# Antibody Fv designs against an HTH cro/C1-type protein

The starting design is an antibody Fv that sits across two helices and the connecting loop of an HTH cro/C1-type domain-containing protein from Bdellovibrionota. All structures and binding effects described here are computed, not measured.

Target sequence: MKQDAKYDKKLKEFGMRVRSIREAKGWTLEQTEDYGWSNWQHLQKIESGKNVTLATIFKICEVFKIDPQTLFKD

Starting design: VH: EVQLVESGGGLVQPGGSLRLSCATSGFKFSGLAMSWVRQPPGKALEWLGFIRDKRSGETTEYSASVKGRFSISRDNSQSILYLQMNTLRAEDSATYYCARGGFGATDRYYWGQGTSVTVSS VL: DIVMTQSPSSLAVSAGEKVTMSCKSSQSLLHKIANINLLAWYQQKPGQSPKLLIYWASTRQSGVPDRFTGSGSGTDFTLTINGVQAEDLAVYYCKQGLDGATFGGGTKLELK

Computed backbone of the complex, before any changes:
């Protein structure tokens, strides 16, 4: 998968934000499957800065019970 | 049954080094963050640092009071947490606890019984 | 670094009384995206390891009696014991979990 180096920093920052939310909930990566996430390895890649689809963003918000707007607020 | 057992404490001279171990059982060690906390005799608890789970990259974070002198590591195959303490001083004398945490050193510490470290001549 | 300040440092009460103790942080403990206050309360009885009482500011850990109540948000938090019992003799610590961890100085509860 090609990833524009111009966006690598932003993708890593987003991934760290997703990790921060999961860690605040007190969930291991594996435990996210108990709360509706389908594949913890996919979440691990997201947290490491892999690009995501819009549908994946909505699923993050569903599973973690957050408003999509808050994912991008500073 | 969940168990956390610290060992390796004892008497050490100022400037010395000591490695503490925390043997764990009854849970999936590699899947959880682990912390070290100390308590000098008659004083408050002081967090020292943590190490993240294997799948989160085993990254470490330290309090300012020990950063650069102490290091945390883990052996996930043996389910053992380590604290390497270098350049020890009298103020490092305390009971040292390991704690199983959630992620981000959050609210759910499950504590061991502690091991005593005394730094004196 | 987040500074945690507990007050009072100690207090003495009679069994059955209501007790409150304060924990204040130098910055907000609210995780804005998760909407969770990352504050916990621990009880440490004499000669024992600490034990978790409350997490996320107000959620009781399993097995903790209903007389223990956590409240507050942001920078100001309170632990309340409704009807203190003899076994509640302990030091109580708050802890932030937002950026590393930091314990407060503790509040020692004594019974008259």
């Amino acid at each position: 998968m090609k990833q524009d180096a111009k966006y690598d920093k932003k993708l890593k920052e987003f991934g760290m934000r997703v990790r921060s939310i999961r860690e605040a909930k007190g969930w291991t990566l594996e435990q996210t499957e108990d709360y509706g996430w389908s594949n913890w390895q996919h979440l691990q890649k997201i947290e490491s800065g892999k690009n995501v689809t819009l549908a994946t963003i909505f699923k993050i918000c569903e599973v973690f019970k957050i408003d999509p707007q808050t994912l991008f607020k500073d | 049954e969940v168990q956390l057992v610290e060992s390796g404490g004892g008497l050490v001279q100022p400037g010395g080094s000591l490695r503490l171990s925390c043997a764990t059982s009854g849970f999936k060690f590699s899947g959880l963050a682990m912390s070290w906390v100390r308590q000098p005799p008659g004083k408050a608890l002081e967090w020292l640092g943590f190490i993240r789970d294997k799948r989160s990259g085993e990254t470490t974070e330290y309090s300012a009071s020990v950063k650069g002198r102490f290091s945390i590591s883990r052996d996930n195959s043996q389910s053992i947490l380590y604290l390497q303490m270098n350049t020890l001083r009298a103020e490092d004398s305390a009971t040292y606890y390991c704690a199983r945490g959630g992620f981000g050193a959050t609210d759910r510490y499950y504590w061991g019984q502690g091991t005593s470290v005394t730094v004196s001549s | 670094d987040i500074v945690m300040t507990q007050s009072p440092s100690s207090l003495a009460v009679s069994a059955g009384e209501k007790v409150t103790m304060s924990c204040k942080s130098s910055q907000s403990l609210l995780h804005k995206i998760a909407n969770i206050n990352l504050l916990a309360w621990y009880q440490q009885k004499p000669g024992q390891s600490p034990k978790l009482l409350i997490y996320w500011a107000s959620t009781r850990q399993s097995g903790v009696p209903d007389r223990f109540t956590g409240s507050g948000s942001g920078t100001d938090f309170t632990l309340t014991i409704n009807g203190v019992q003899a076994e509640d003799l302990a030091v109580y610590y708050c802890k932030q979990g937002l950026d590393g961890a930091t314990f407060g100085g503790g509040t020692k509860l004594e019974l008259k």

H: and L: mark heavy- and light-chain residues, numbered sequentially along each chain. Residues without a prefix belong to the target.

The light chain covers the helix carrying R17 to K25, mainly through L:H31, L:I33, L:I36 and L:L38 in CDR-L1 and L:W56 in CDR-L2. H:F103 lies against E23 and the loop residues W27 and T28. H:K28 and H:R55 form salt bridges with E30, while H:R52 pairs with E23 near the like-charged R19. Each new design is built on and compared with the best so far, called the working design.

## H:S56K + H:G104E

H:S56 in CDR-H2 makes a backbone hydrogen bond to R19 and also bonds to R22, while H:G104 in CDR-H3 only grazes E23. Replacing both is predicted to weaken binding. No reliable pose emerges. Each new charge could meet a like charge on the target, but their effects cannot be separated.

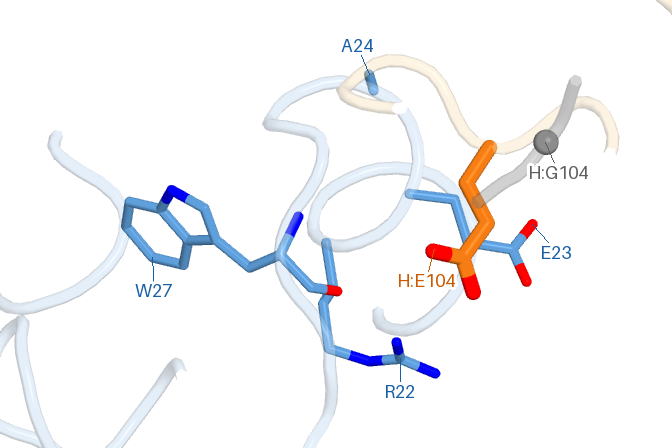
H:G104E laid onto the earlier pose near R22, E23, A24 and W27, with the old side chain gray, the new one orange and target residues blue. These views use one predicted model apiece and draw its polar contacts as dashes; the discussion ignores those that don't recur across predictions.

## H:L32E + H:G104S

H:L32 in CDR-H1 has marginal contact with T28, as H:G104 does with E23. This pair comes out ahead in the prediction and becomes the working design. H:E32 hydrogen-bonds to Q31, and H:S104 lightly brushes E23 through G26. Giving Q31 a polar partner plausibly helps, though either replacement could be responsible.

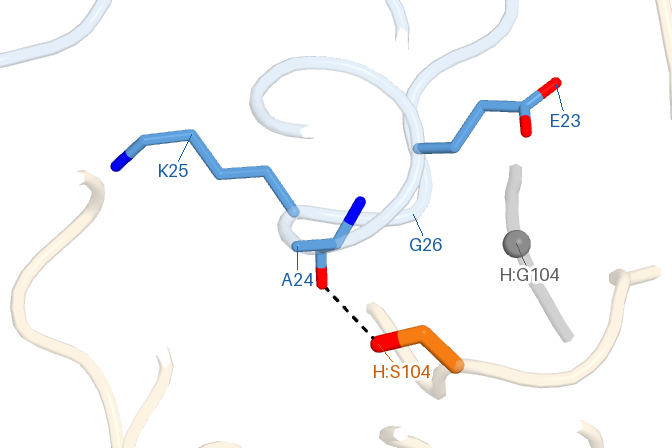
H:G104S beside E23, A24, K25 and G26, with the old binder laid onto the new pose.

## H:G31S

H:G31 in CDR-H1 skims T28 and E30. With serine here the modelled interface improves, and the replacement is kept. H:S31 makes a backbone hydrogen bond to T28 and rests against E30, suggesting that a small side chain helps seat this loop.

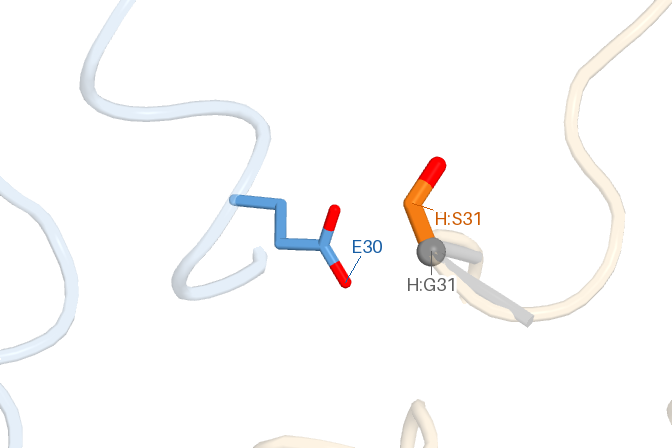
H:G31S next to E30.

## H:D53G

H:D53 in CDR-H2 rests against T28. The predicted effect of glycine is negative. The position loses steady contact, H:R55 stops packing against E30, and H:R108 leaves Q31. New contacts from H:S104 to the E23 backbone and L:I36 to A24 do not compensate. The aspartate probably helps hold the surrounding loops in place.

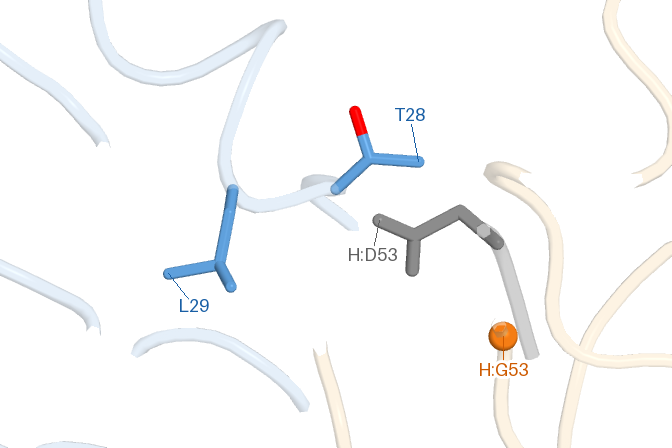
H:D53G with T28 and L29.

## H:T59I

H:T59 in CDR-H2 lies at the fringe of the site, just reaching R19. Isoleucine leaves the ranking essentially unchanged and is not adopted. Its contact with R19 is equally faint, so the extra hydrophobic surface seems to find little use.

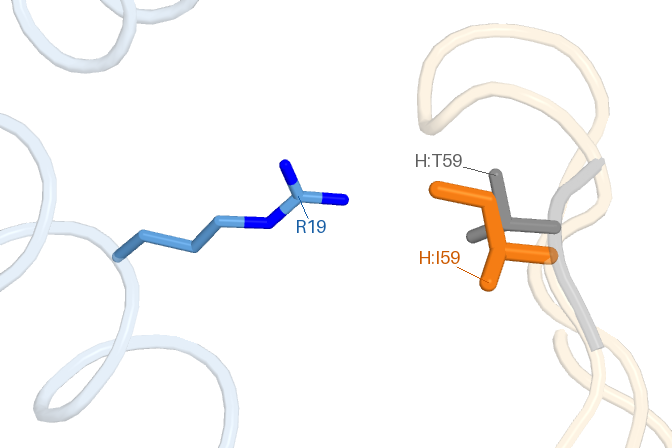
H:T59I near R19.

## H:S56Y

Tyrosine replaces the serine that makes a backbone hydrogen bond to R19. The design ranks far lower. It has no dependable pose, possibly because an aromatic ring cannot fit where serine approaches the helix so closely.

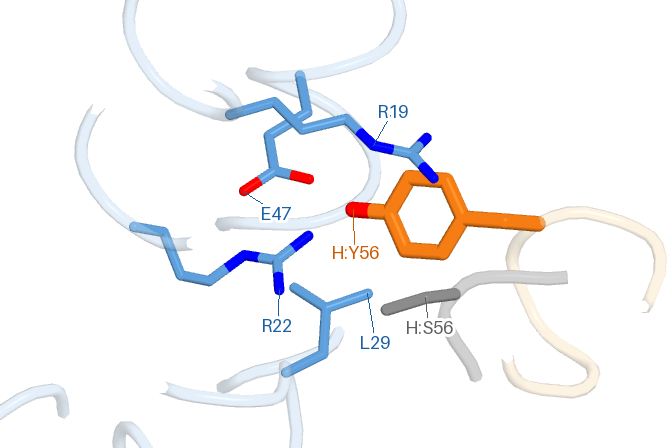
H:S56Y laid onto the earlier pose among R19, R22, L29 and E47.

## H:D53N + H:T106D

H:D53 contacts T28, and H:T106 in CDR-H3 lies against G26 in the same target loop. Together the replacements are predicted to weaken binding greatly. The complex cannot be placed with confidence, so it is unclear whether removing one charge or adding the other matters more.

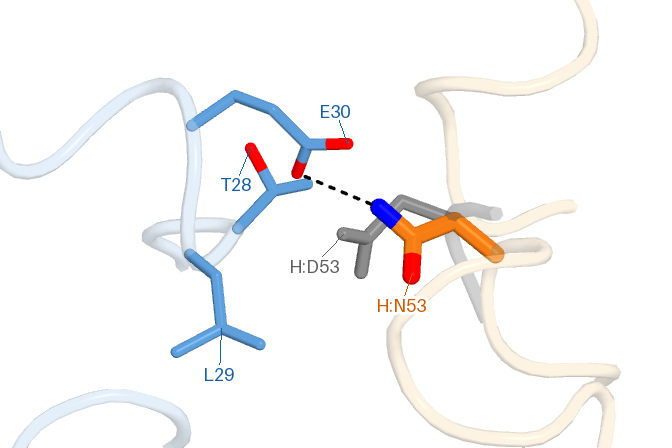
H:D53N with T28, L29 and E30.

## H:D53H + H:D107W + H:R108N

Alongside the H:D53 contact with T28, this design alters two CDR-H3 residues. H:D107 hydrogen-bonds to Y35, and H:R108 lies against Q31 while forming a salt bridge with D34. The modelled interface deteriorates sharply. No trustworthy pose remains. Removing these charged side chains while adding bulk may disrupt the fit along the L29–Y35 helix.

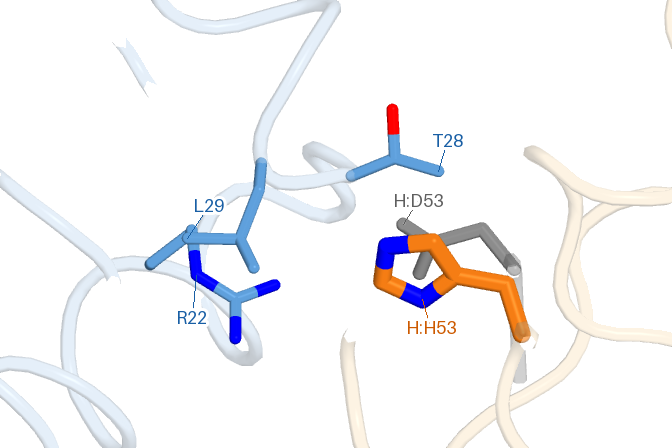
H:D53H with R22, T28 and L29.

## H:E32S + L:L38S

H:E32 hydrogen-bonds to Q31, and L:L38 covers A24. The double serine design comes out behind in the prediction. H:S32 only grazes T28 and Q31, L:S38 has no lasting contact, and H:R108 loses its packing against Q31. Both serines appear too short to do their predecessors' jobs.

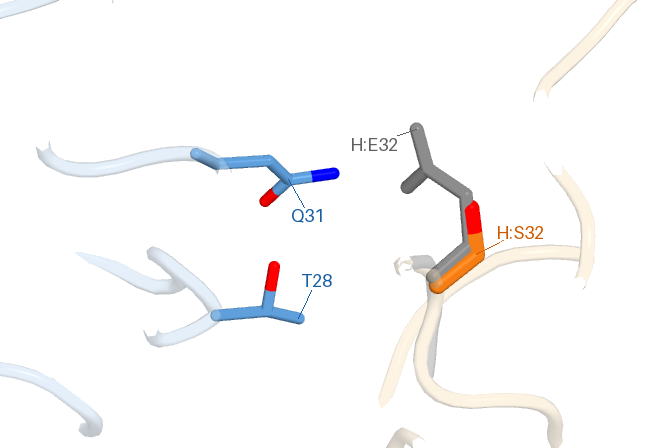
H:E32S near T28 and Q31.

## L:L38D

Here the leucine over A24 is replaced on its own, and the design ranks lower. L:D38 scarcely reaches A24, H:S104 loses its bond to the A24 backbone, and L:I36 comes away from K25. A carboxylate is a poor partner for alanine's methyl group, so the position likely needs nonpolar bulk.

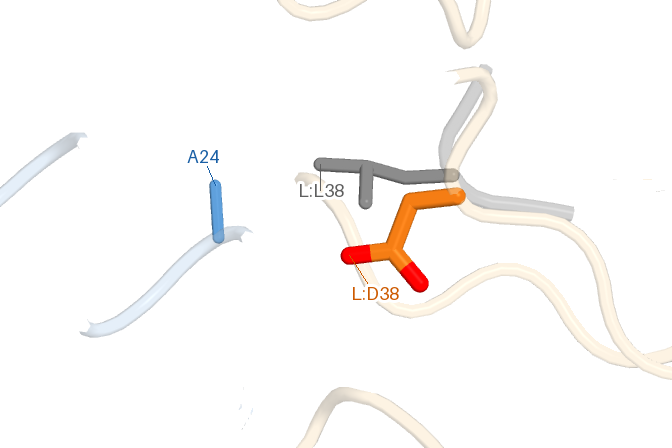
L:L38D beside A24.

## H:S56A

Alanine removes the hydroxyl from H:S56, whose backbone hydrogen bond links it to R19. The predicted effect is negative. That bond survives, so it does not explain the loss. The hydroxyl may matter in its own right, perhaps through the bond to R22 seen in the starting design.

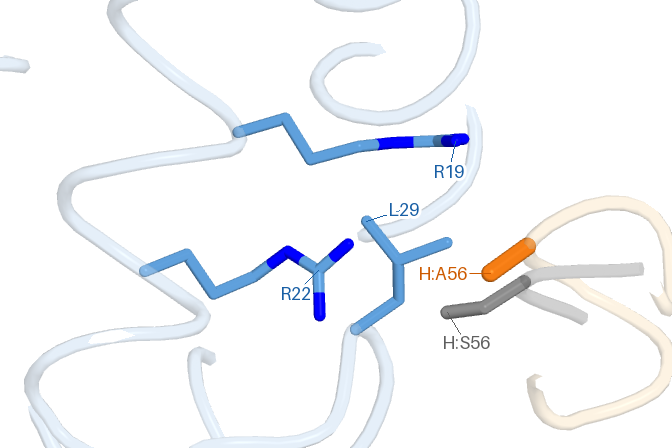
H:S56A among R19, R22 and L29.

## H:S104T

H:S104 sits against A24 and hydrogen-bonds to its backbone. Threonine makes no appreciable difference to predicted binding, and serine stays. H:T104 rests on G26 instead, while L:I36 picks up contact with A24, apparently an even trade.

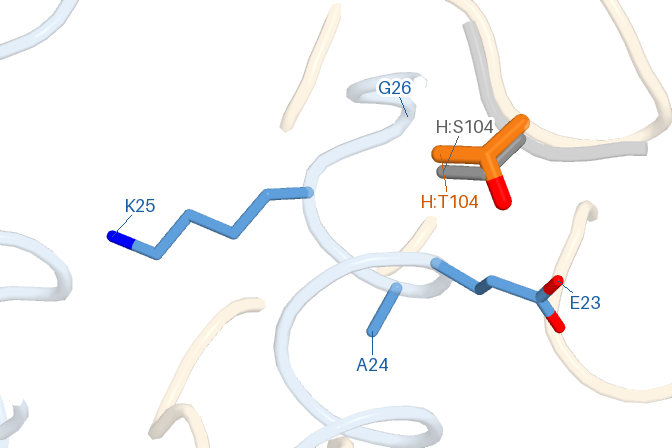
H:S104T beside E23, A24, K25 and G26.

## H:D53T + H:T59S + H:S104V

These replacements affect the H:D53 contact with T28, the faint H:T59 contact with R19, and the H:S104 bond to the A24 backbone. The design falls far behind in the prediction. No convincing pose is found. Losing the aspartate is a reasonable suspect given H:D53G, but valine also lacks the hydroxyl shared by serine and threonine.

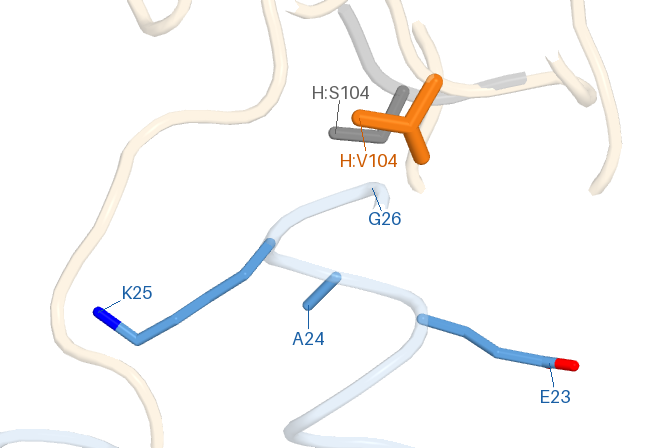
H:S104V with E23, A24, K25 and G26.

## H:S104D + H:D107N

H:S104 bonds to the A24 backbone and H:D107 to Y35. Changing both is predicted to weaken binding. H:D104 only brushes E23, A24 and G26, and H:N107 just reaches G26. H:R108 slips off Q31, although L:I36 gains contact with A24. The loss of both hydrogen bonds probably loosens CDR-H3.

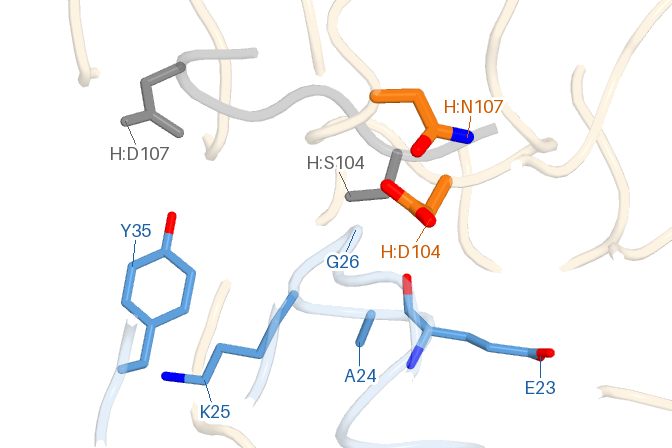
H:S104D + H:D107N with E23, A24, K25, G26 and Y35.

## H:A33R + H:R55K + H:S56A

H:A33 in CDR-H1 grazes T28. H:R55 in CDR-H2 lies against L29, E30 and W40, with a salt bridge to E30 and a backbone hydrogen bond to Q44, while H:S56 bonds to R19. The predicted effect is strongly negative. H:R33 only skims E23 and G26 through T28. H:K55 still contacts E30 and W40 but loses the polar links, and H:A56 is barely in reach of R19. H:S56A ranks lower even alone, and crowding by the new arginine may add to the cost.

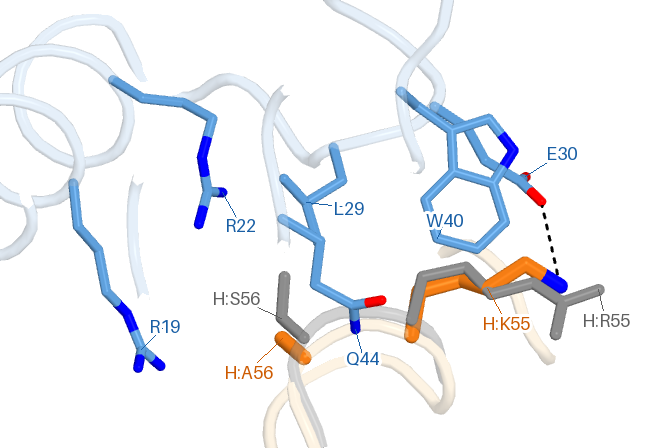
H:R55K + H:S56A with R19, R22, L29, E30, W40 and Q44.

## H:A33L

Leucine replaces the alanine that lightly touches T28. The design ranks about level with the working design and is not kept. H:L33 packs against T28, H:S31 gains a backbone hydrogen bond to Q31, and L:H31 settles against S20. H:S56 loses its bond to R19, which may cancel those gains.

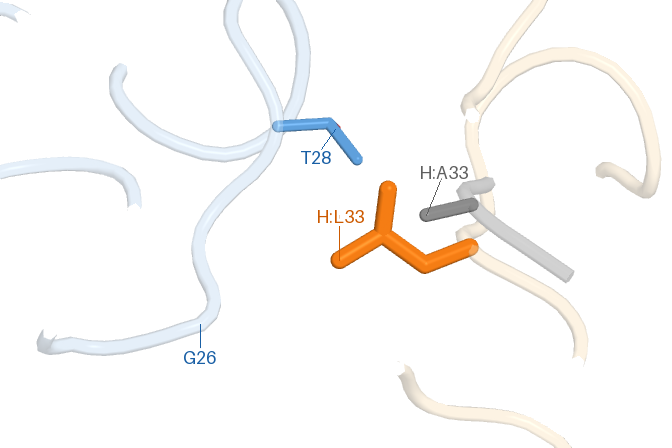
H:A33L near G26 and T28.

## H:S31G + H:D107E + H:Y109S

H:S31 contacts T28 and E30, H:D107 bonds to Y35, and H:Y109 in CDR-H3 has no persistent target contact. Predicted binding holds steady, and the working design is retained. H:G31 makes backbone hydrogen bonds to T28 and Q31, H:E107 keeps the Y35 bond, and H:S109 remains out of contact. L:I36 gains A24, while H:R55 loses its salt bridge to E30. Either acidic residue seems able to serve Y35.

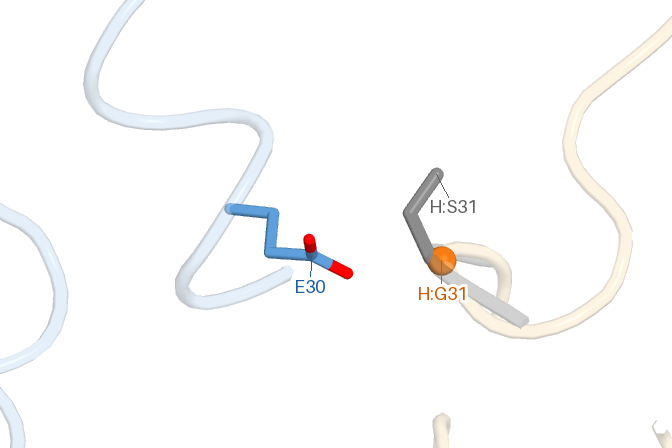
H:S31G next to E30.

## H:S31A + H:R55G + H:T106S

H:S31 bonds through the backbone to T28 and rests against E30. H:R55 spans L29, E30 and W40, pairing with E30 and making a backbone bond to Q44, and H:T106 lies on G26. The combination is predicted to strengthen binding greatly and is carried forward.

H:A31 preserves the serine's contacts, H:G55 keeps only the Q44 bond, and H:S106 adds a hydrogen bond to the G26 backbone while still resting against it. The new bond may help, and glycine may relieve crowding or loop strain. None is tested alone, so the contacts leave the size of the gain unexplained.

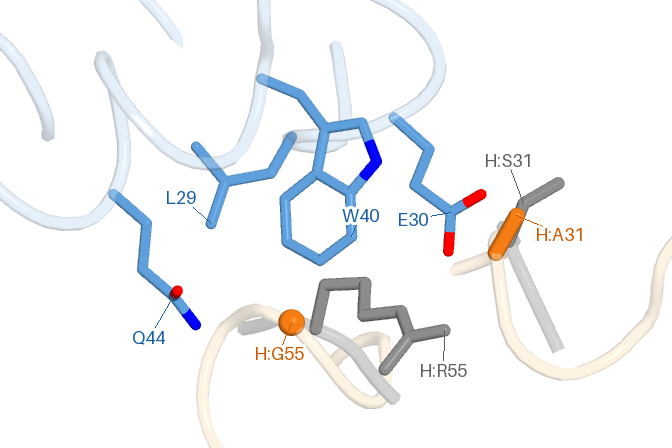
H:R55G + H:S31A with L29, E30, W40 and Q44.

## The resulting design

The best design overall carries H:G31A + H:L32E + H:R55G + H:G104S + H:T106S and an unchanged light chain. It ranks far higher than the start, with a confidently predicted interface.

Final design: VH: EVQLVESGGGLVQPGGSLRLSCATSGFKFSAEAMSWVRQPPGKALEWLGFIRDKGSGETTEYSASVKGRFSISRDNSQSILYLQMNTLRAEDSATYYCARGGFSASDRYYWGQGTSVTVSS VL: DIVMTQSPSSLAVSAGEKVTMSCKSSQSLLHKIANINLLAWYQQKPGQSPKLLIYWASTRQSGVPDRFTGSGSGTDFTLTINGVQAEDLAVYYCKQGLDGATFGGGTKLELK

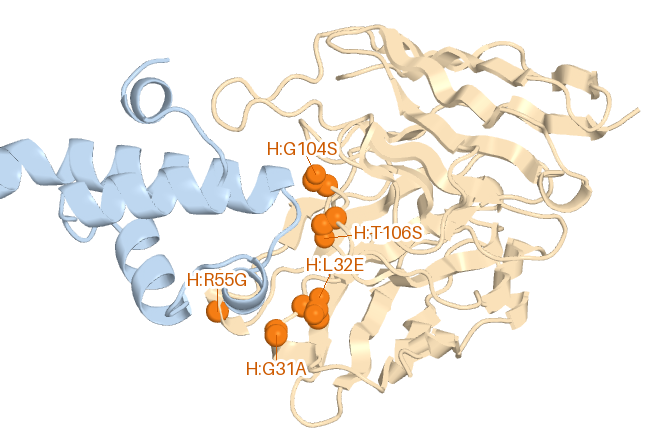
The whole final complex, with the target pale blue, the binder pale orange and side chains that differ from the start as orange spheres.

## What the target wants from a binder

The predictions favor small residues that approach the A24–T28 stretch closely and bond to it: serine or threonine at H:104, serine at H:106, and alanine or serine at H:31, where a backbone bond is used. In CDR-H2 they favor aspartate at H:53, which contacts T28 and bonds to the L29 backbone in the final model, and serine at H:56 beside R19 and R22. Glycine at H:55 keeps the Q44 bond, and the arginine's salt bridge appears dispensable.

Along the L29–Y35 helix, the favored design offers polar partners: H:E32 for Q31, an acidic H:107 for Y35, and H:R108 for D34. Over A24, the predictions favor nonpolar L:L38. The other light-chain contacts, H:F103, and the salt bridges from H:K28 and H:R52 persist but are never varied.

The replacements to avoid, as modelled, are tyrosine or alanine at H:56, aspartate at L:38, and loss of H:D53, since every design lacking it ranks lower. Added hydrophobic surface at H:33 or H:59 brings no predicted benefit.